# A minibinder against the strands and loops of a cupin

A methionine, flexible and oily, lies on a strand at the binding site of this target, a cupin domain-containing protein from Bradyrhizobium. The binder has 65 residues and meets the site with a short strand and two helices.

Target sequence: MIDQEIVDSQIKADRFPFPSEGEITLAVRNANYTLGPVMLHLTMKPGAIIPSHLHKNVAEVLYIIDGDFINEGKQYRAGTTLHIKAGMPHGPHSTQDGCKLLVLWTERTSHEAADLDDFIVATKTVA

Starting binder: MARNETWDELEQLIFTAFQRERAKLYRELRAAGSSPEEIRAVLQELRDNAPDFIRDFREIRREHQ

All structures and outcomes here come from computer prediction, and none is measured. Each step makes one mutation in the baseline, the best design so far, and a mutation is carried forward only when it produces a new baseline.

## The binder's strand and helix 1

Step 1. What does glutamine in place of Arg3 do in the binder's strand?

Result: The mutation is predicted to be harmless, and the baseline stays. The backbone pairing with the target's Thr81 survives, although another hydrogen bond to that residue goes. Strands pair through main-chain atoms, which may explain the tolerance.

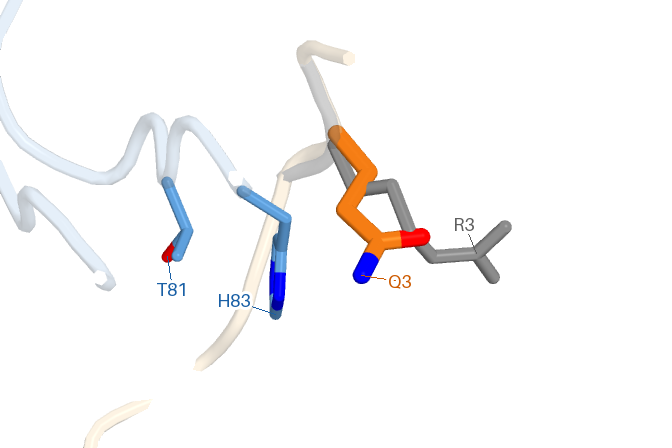
Glutamine (orange) in place of Arg3 (gray), with the target's Thr81 and His83 in blue. Throughout, dashed lines are the polar contacts of just the one model drawn; a bond that most other predictions lack is treated as absent in the text.

Step 2. How does alanine in place of Glu21 fare in helix 1?

Result: Expected binding is about the same. Alanine keeps contact with the target's Pro37 but gives up Gly36 and a hydrogen bond to His111. The binder's Lys24 and Leu25 settle against the target's Thr109, perhaps compensating.

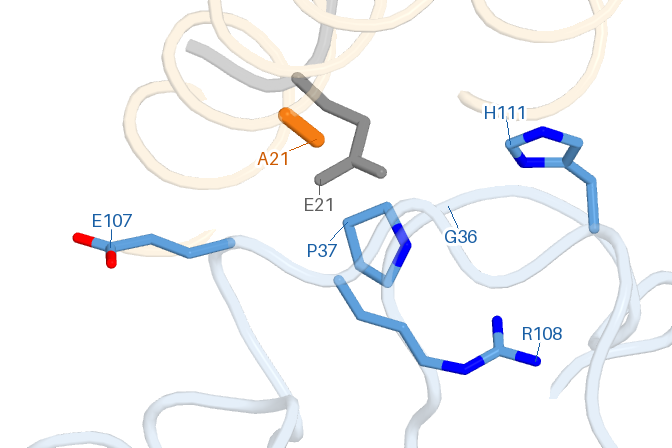
Alanine in place of Glu21, with the target's Gly36, Pro37, Glu107, Arg108 and His111.

Step 3. What follows from glutamate in place of Leu13, also in helix 1?

Result: This is predicted to be helpful and becomes the baseline. Leucine rests against the target's Val61, whereas glutamate hydrogen-bonds to its His83, plausibly a good partner for a carboxylate. Elsewhere, the binder's Glu5 gains a backbone hydrogen bond to target Tyr63, and its Asp56 meets target Asn30.

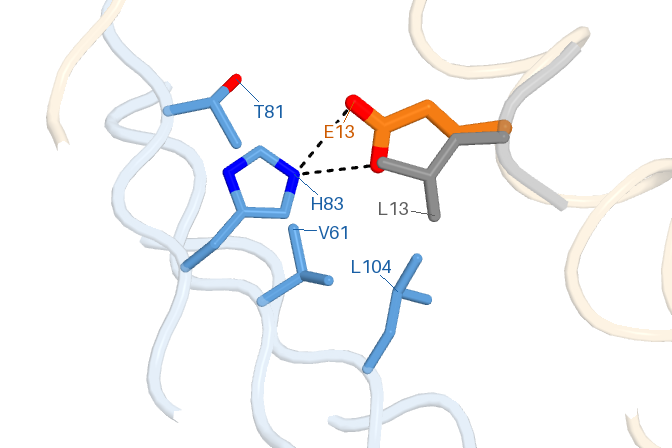
Glutamate in place of Leu13, with the target's Val61, Thr81, His83 and Leu104.

## Helix 2 and the binder's strand

Step 4. Does serine in place of Asp56 matter in helix 2?

Result: It is predicted to be harmless, with no gain. Aspartate touches the target's Asn30 and hydrogen-bonds to the backbone of Ala31. Serine bonds to the backbone of target Arg29 instead, so one polar link seems to replace another.

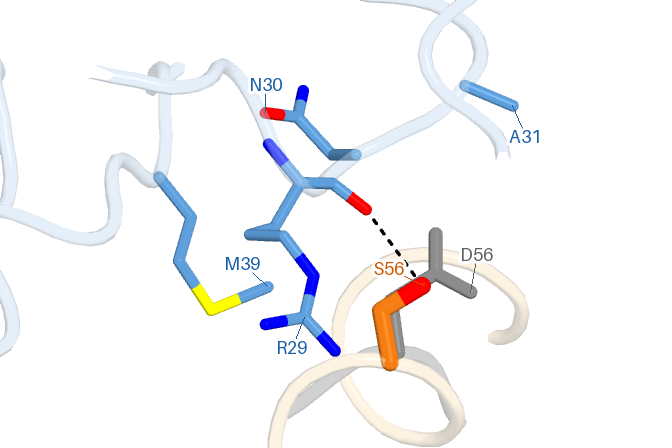
Serine in place of Asp56, with the target's Arg29, Asn30, Ala31 and Met39.

Step 5. What about serine in place of Val42, earlier in that helix?

Result: Little change in binding is expected. Valine leans on the target's Leu35, which the smaller, polar serine only grazes. This particular hydrophobic contact appears dispensable.

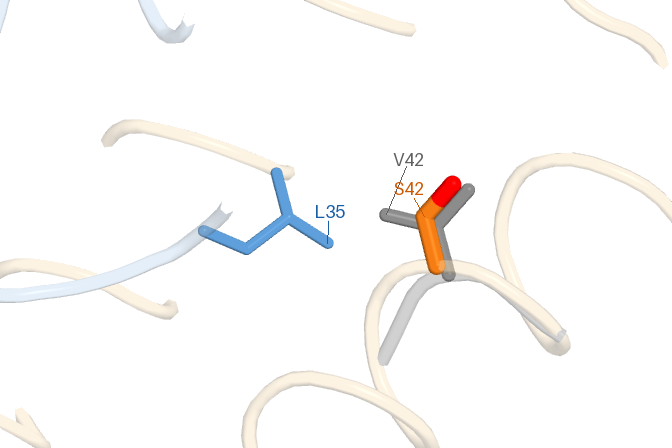
Serine in place of Val42, with the target's Leu35.

Step 6. How does helix 2 respond to valine in place of Phe57?

Result: The variant is expected to be a much weaker binder. Phenylalanine spans the target's Met39 and Leu102, while valine reaches only Met39. Valine is also hydrophobic, but probably too short to cover this patch.

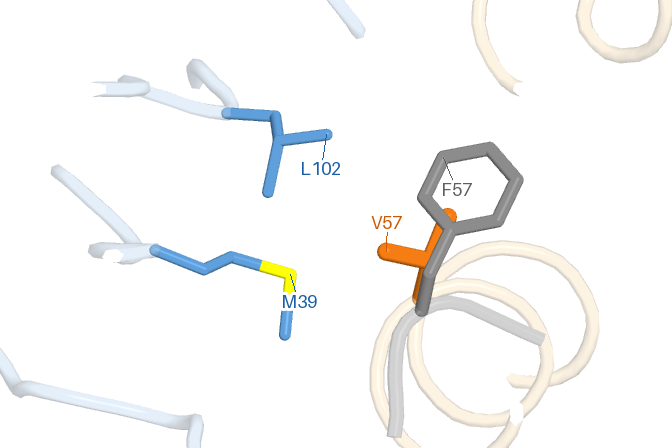
Valine in place of Phe57, with the target's Met39 and Leu102.

Step 7. What happens with serine in place of Asn4, in the strand?

Result: The swap is predicted to be harmless. Both residues merely brush the target's Gly79 and Thr80, so there seems to be little to gain or lose.

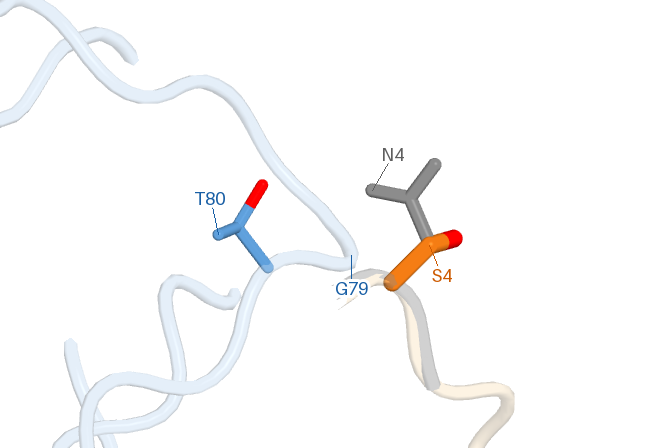
Serine in place of Asn4, with the target's Gly79 and Thr80.

Step 8. What does proline in place of Phe53 do in helix 2?

Result: It is predicted to be very harmful. The aromatic ring nestles among the target's Asn30, Pro37, Val38, Met39 and Leu104, whereas proline hardly reaches Met39. Lost packing is the likely cause, and proline, lacking a backbone amide hydrogen, may also disturb the helix.

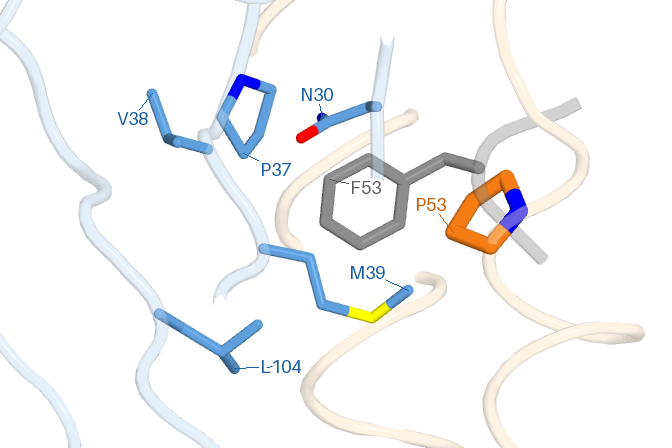
Proline in place of Phe53, with the target's Asn30, Pro37, Val38, Met39 and Leu104.

## Along the target's pairing strand

Step 9. How does isoleucine in place of Glu13 fare in helix 1?

Result: A weaker binder is expected. The hydrogen bond to the target's His83 disappears, and isoleucine only skims Val61, His83 and Leu104. It apparently offers too little packing to repay the lost polar contact.

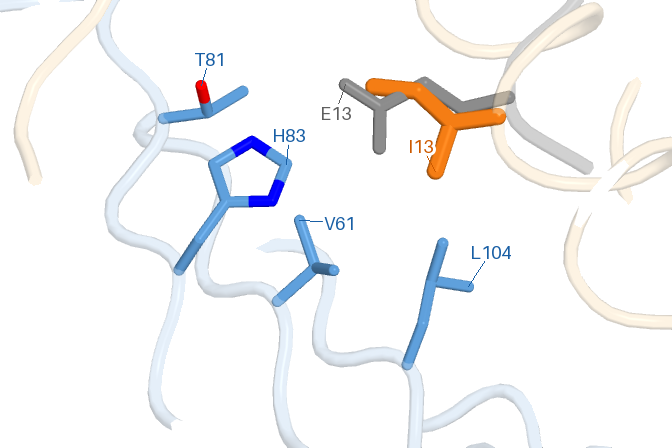
Isoleucine in place of Glu13, with the target's Val61, Thr81, His83 and Leu104.

Step 10. What comes of proline in place of Ala2, in the strand?

Result: This mutation is predicted to be harmless. Proline keeps alanine's contact with the target's Tyr76 and adds one with Leu82, but the extra packing brings no evident advantage.

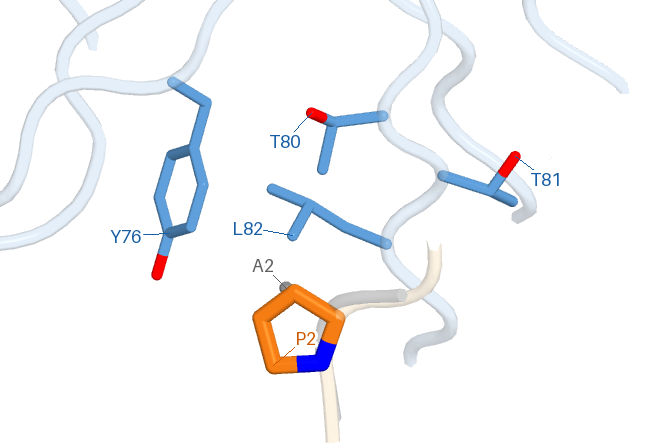
Proline in place of Ala2, with the target's Tyr76, Thr80, Thr81 and Leu82.

Step 11. Does glutamine in place of Glu13 make a difference in helix 1?

Result: It is predicted to be harmful. Glutamine has nearly the shape of glutamate, yet it loses the hydrogen bond and sits only loosely by the target's Val61 and His83. Taken with leucine and isoleucine, this suggests that the charged carboxylate is what suits the position.

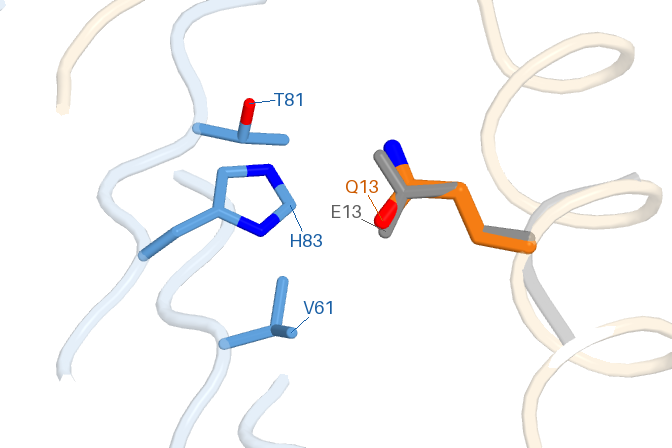
Glutamine in place of Glu13, with the target's Val61, Thr81 and His83.

## The helical face

Step 12. What is the effect of tryptophan in place of Asp56, in helix 2?

Result: The design is expected to be a weaker binder. Tryptophan lies against the target's Arg29, Asn30 and Met39, and its hydrogen bond goes to the backbone of Arg29 rather than Ala31. The binder's Glu63 loses its salt bridge to that arginine. Since serine is tolerated here, bulk is a likelier culprit than lost charge.

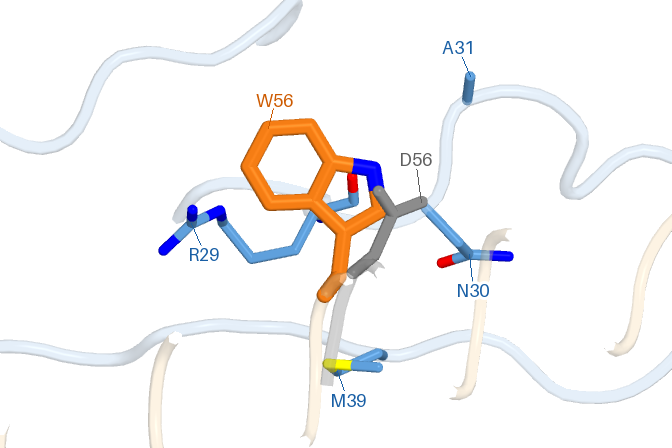
Tryptophan in place of Asp56, with the target's Arg29, Asn30, Ala31 and Met39.

Step 13. What does glutamate in place of Arg20 do in helix 1?

Result: The charge reversal is predicted to be harmless. A salt bridge with the target's Glu107 gives way to neighboring negative charges, which should repel. The contacts do not explain this tolerance.

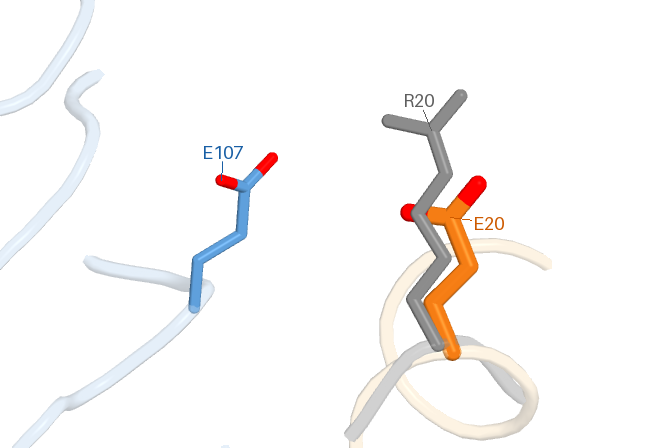
Glutamate in place of Arg20, with the target's Glu107.

Step 14. How does aspartate in place of Phe57 fare in helix 2?

Result: A far weaker binder is expected. Aspartate loses the ring's hold on the target's Met39 and Leu102 and finds no lasting partner. The binder shifts, and its Phe53 leaves target Asn30, Pro37 and Val38. A short, charged group presumably suits this oily surface poorly.

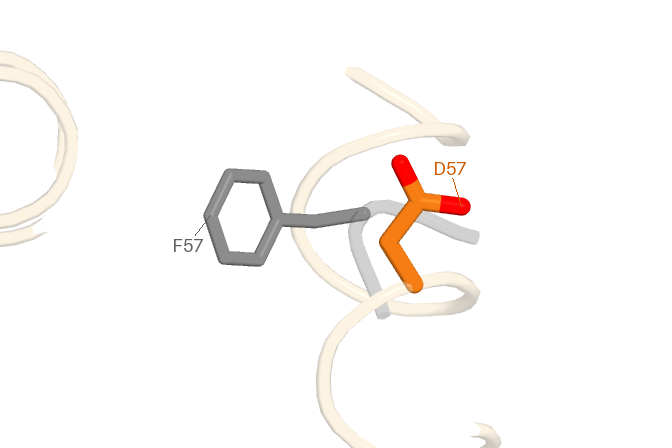
Aspartate in place of Phe57, with the old binder laid onto the new pose and no target residue near enough to draw.

Step 15. What about phenylalanine in place of His64, near the tip of helix 2?

Result: Predicted binding is essentially unchanged. Histidine touches the target's Ile65, and phenylalanine also reaches His41 and Lys100. One ring seems to serve about as well as the other.

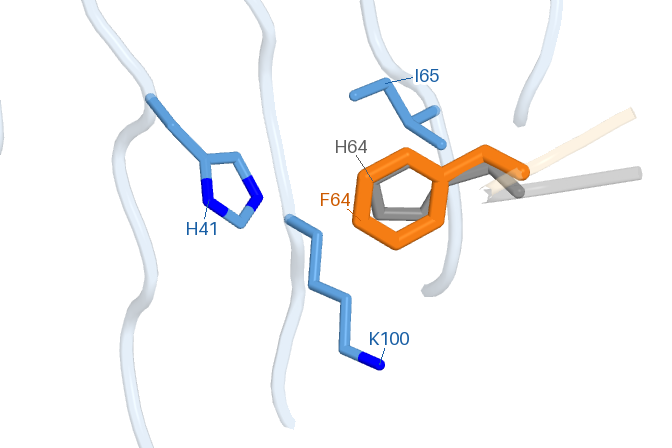
Phenylalanine in place of His64, with the target's His41, Ile65 and Lys100.

Step 16. What follows from valine in place of Ile60, one turn earlier?

Result: The variant is expected to be a stronger binder and becomes the baseline, retaining Glu13. Isoleucine contacts the target's Arg29, Met39 and Leu102, while valine keeps only Arg29. However, the binder's His64 now rests against target His41 and hydrogen-bonds to it. The smaller side chain may let the helix end settle more favorably.

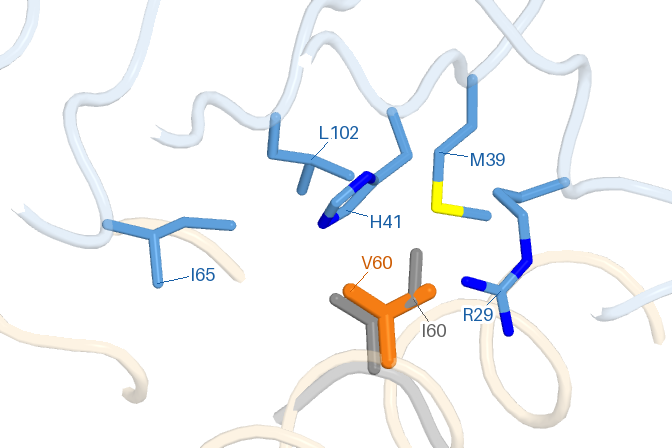
Valine in place of Ile60, with the target's Arg29, Met39, His41, Ile65 and Leu102.

## The binder's connecting loop and helix 2

Step 17. What does valine in place of Thr6 do in the loop after the strand?

Result: It is predicted to be harmful. Threonine scarcely meets the target's Tyr63, whereas valine presses on Tyr63 and Gly79. Meanwhile the binder's Met1 and Arg3 lose their backbone pairing with target His83 and Thr81, and its Ala2 leaves target Tyr76. The local gain appears to pull the strand out of position.

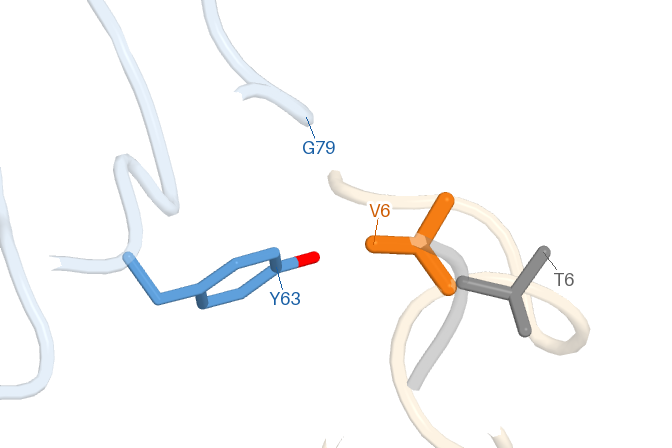
Valine in place of Thr6, with the target's Tyr63 and Gly79.

Step 18. How does helix 2 respond to glutamine in place of Leu46?

Result: The prediction is a weaker binder. Both side chains touch the target's Leu35, but the binder's Asn49 loses its hydrogen bond to that residue's backbone, and its Phe53 loses target Val38. A polar amide is probably a poorer partner for leucine, loosening the fit nearby.

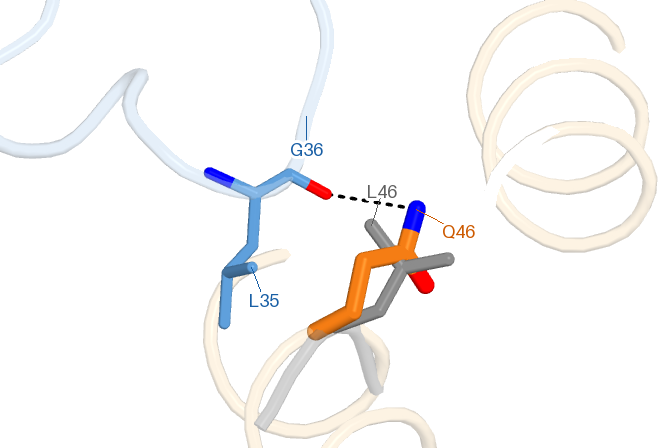
Glutamine in place of Leu46, with the target's Leu35 and Gly36.

Step 19. What happens with glutamine in place of His64, in helix 2?

Result: The mutation is predicted to be very harmful. Histidine hydrogen-bonds to the target's His41 and lies against both His41 and Ile65. The variant cannot be placed reliably on the target, so its contacts are unknown. Phenylalanine's tolerance on the earlier baseline hints that a ring matters here.

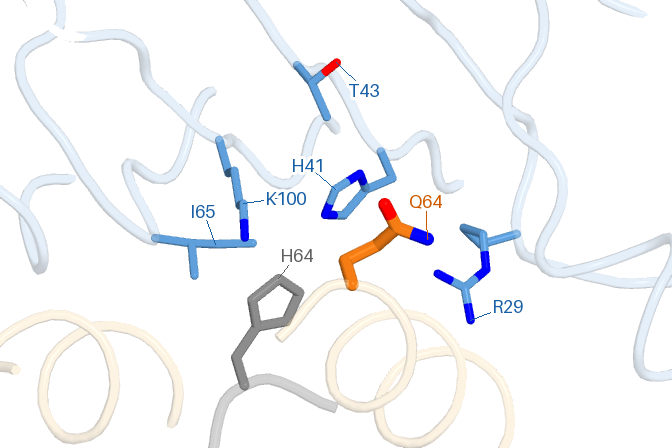
Glutamine in place of His64, laid onto the earlier design's pose, with the target's Arg29, His41, Thr43, Ile65 and Lys100.

## What this target wants from a binder

The best design carries glutamate in place of Leu13 and valine in place of Ile60. It is expected to be a stronger binder than the start, and its interface is modelled with confidence.

Final binder: MARNETWDELEQEIFTAFQRERAKLYRELRAAGSSPEEIRAVLQELRDNAPDFIRDFREVRREHQ

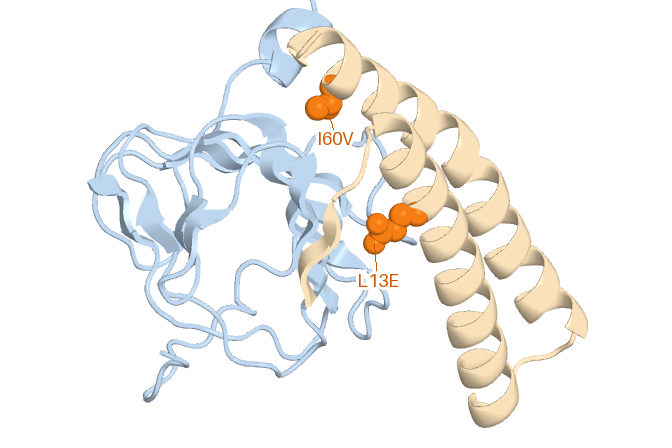
The whole final complex, with the target pale blue, the binder pale orange and the changed side chains, Glu13 and Val60, as orange spheres.

The predictions favor large aromatic side chains at binder positions 53 and 57, covering the hydrophobic surface around the target's Met39. Along the same helix, they favor leucine at 46 against target Leu35, valine over isoleucine at 60, and a ring at 64 near target His41 and Ile65. Elsewhere they favor glutamate at 13 facing target His83, and a binder strand whose backbone stays paired with the target's.

The changes to avoid, by these predictions, are proline at 53, a small or charged residue at 57, great bulk at 56, valine at 6, glutamine at 46 or 64, and loss of the carboxylate at 13. Binder positions 2, 3, 4, 20, 21 and 42 each tolerate the one mutation tried. Added contact alone is a poor guide to predicted binding, so judge each side chain by what happens across the whole interface.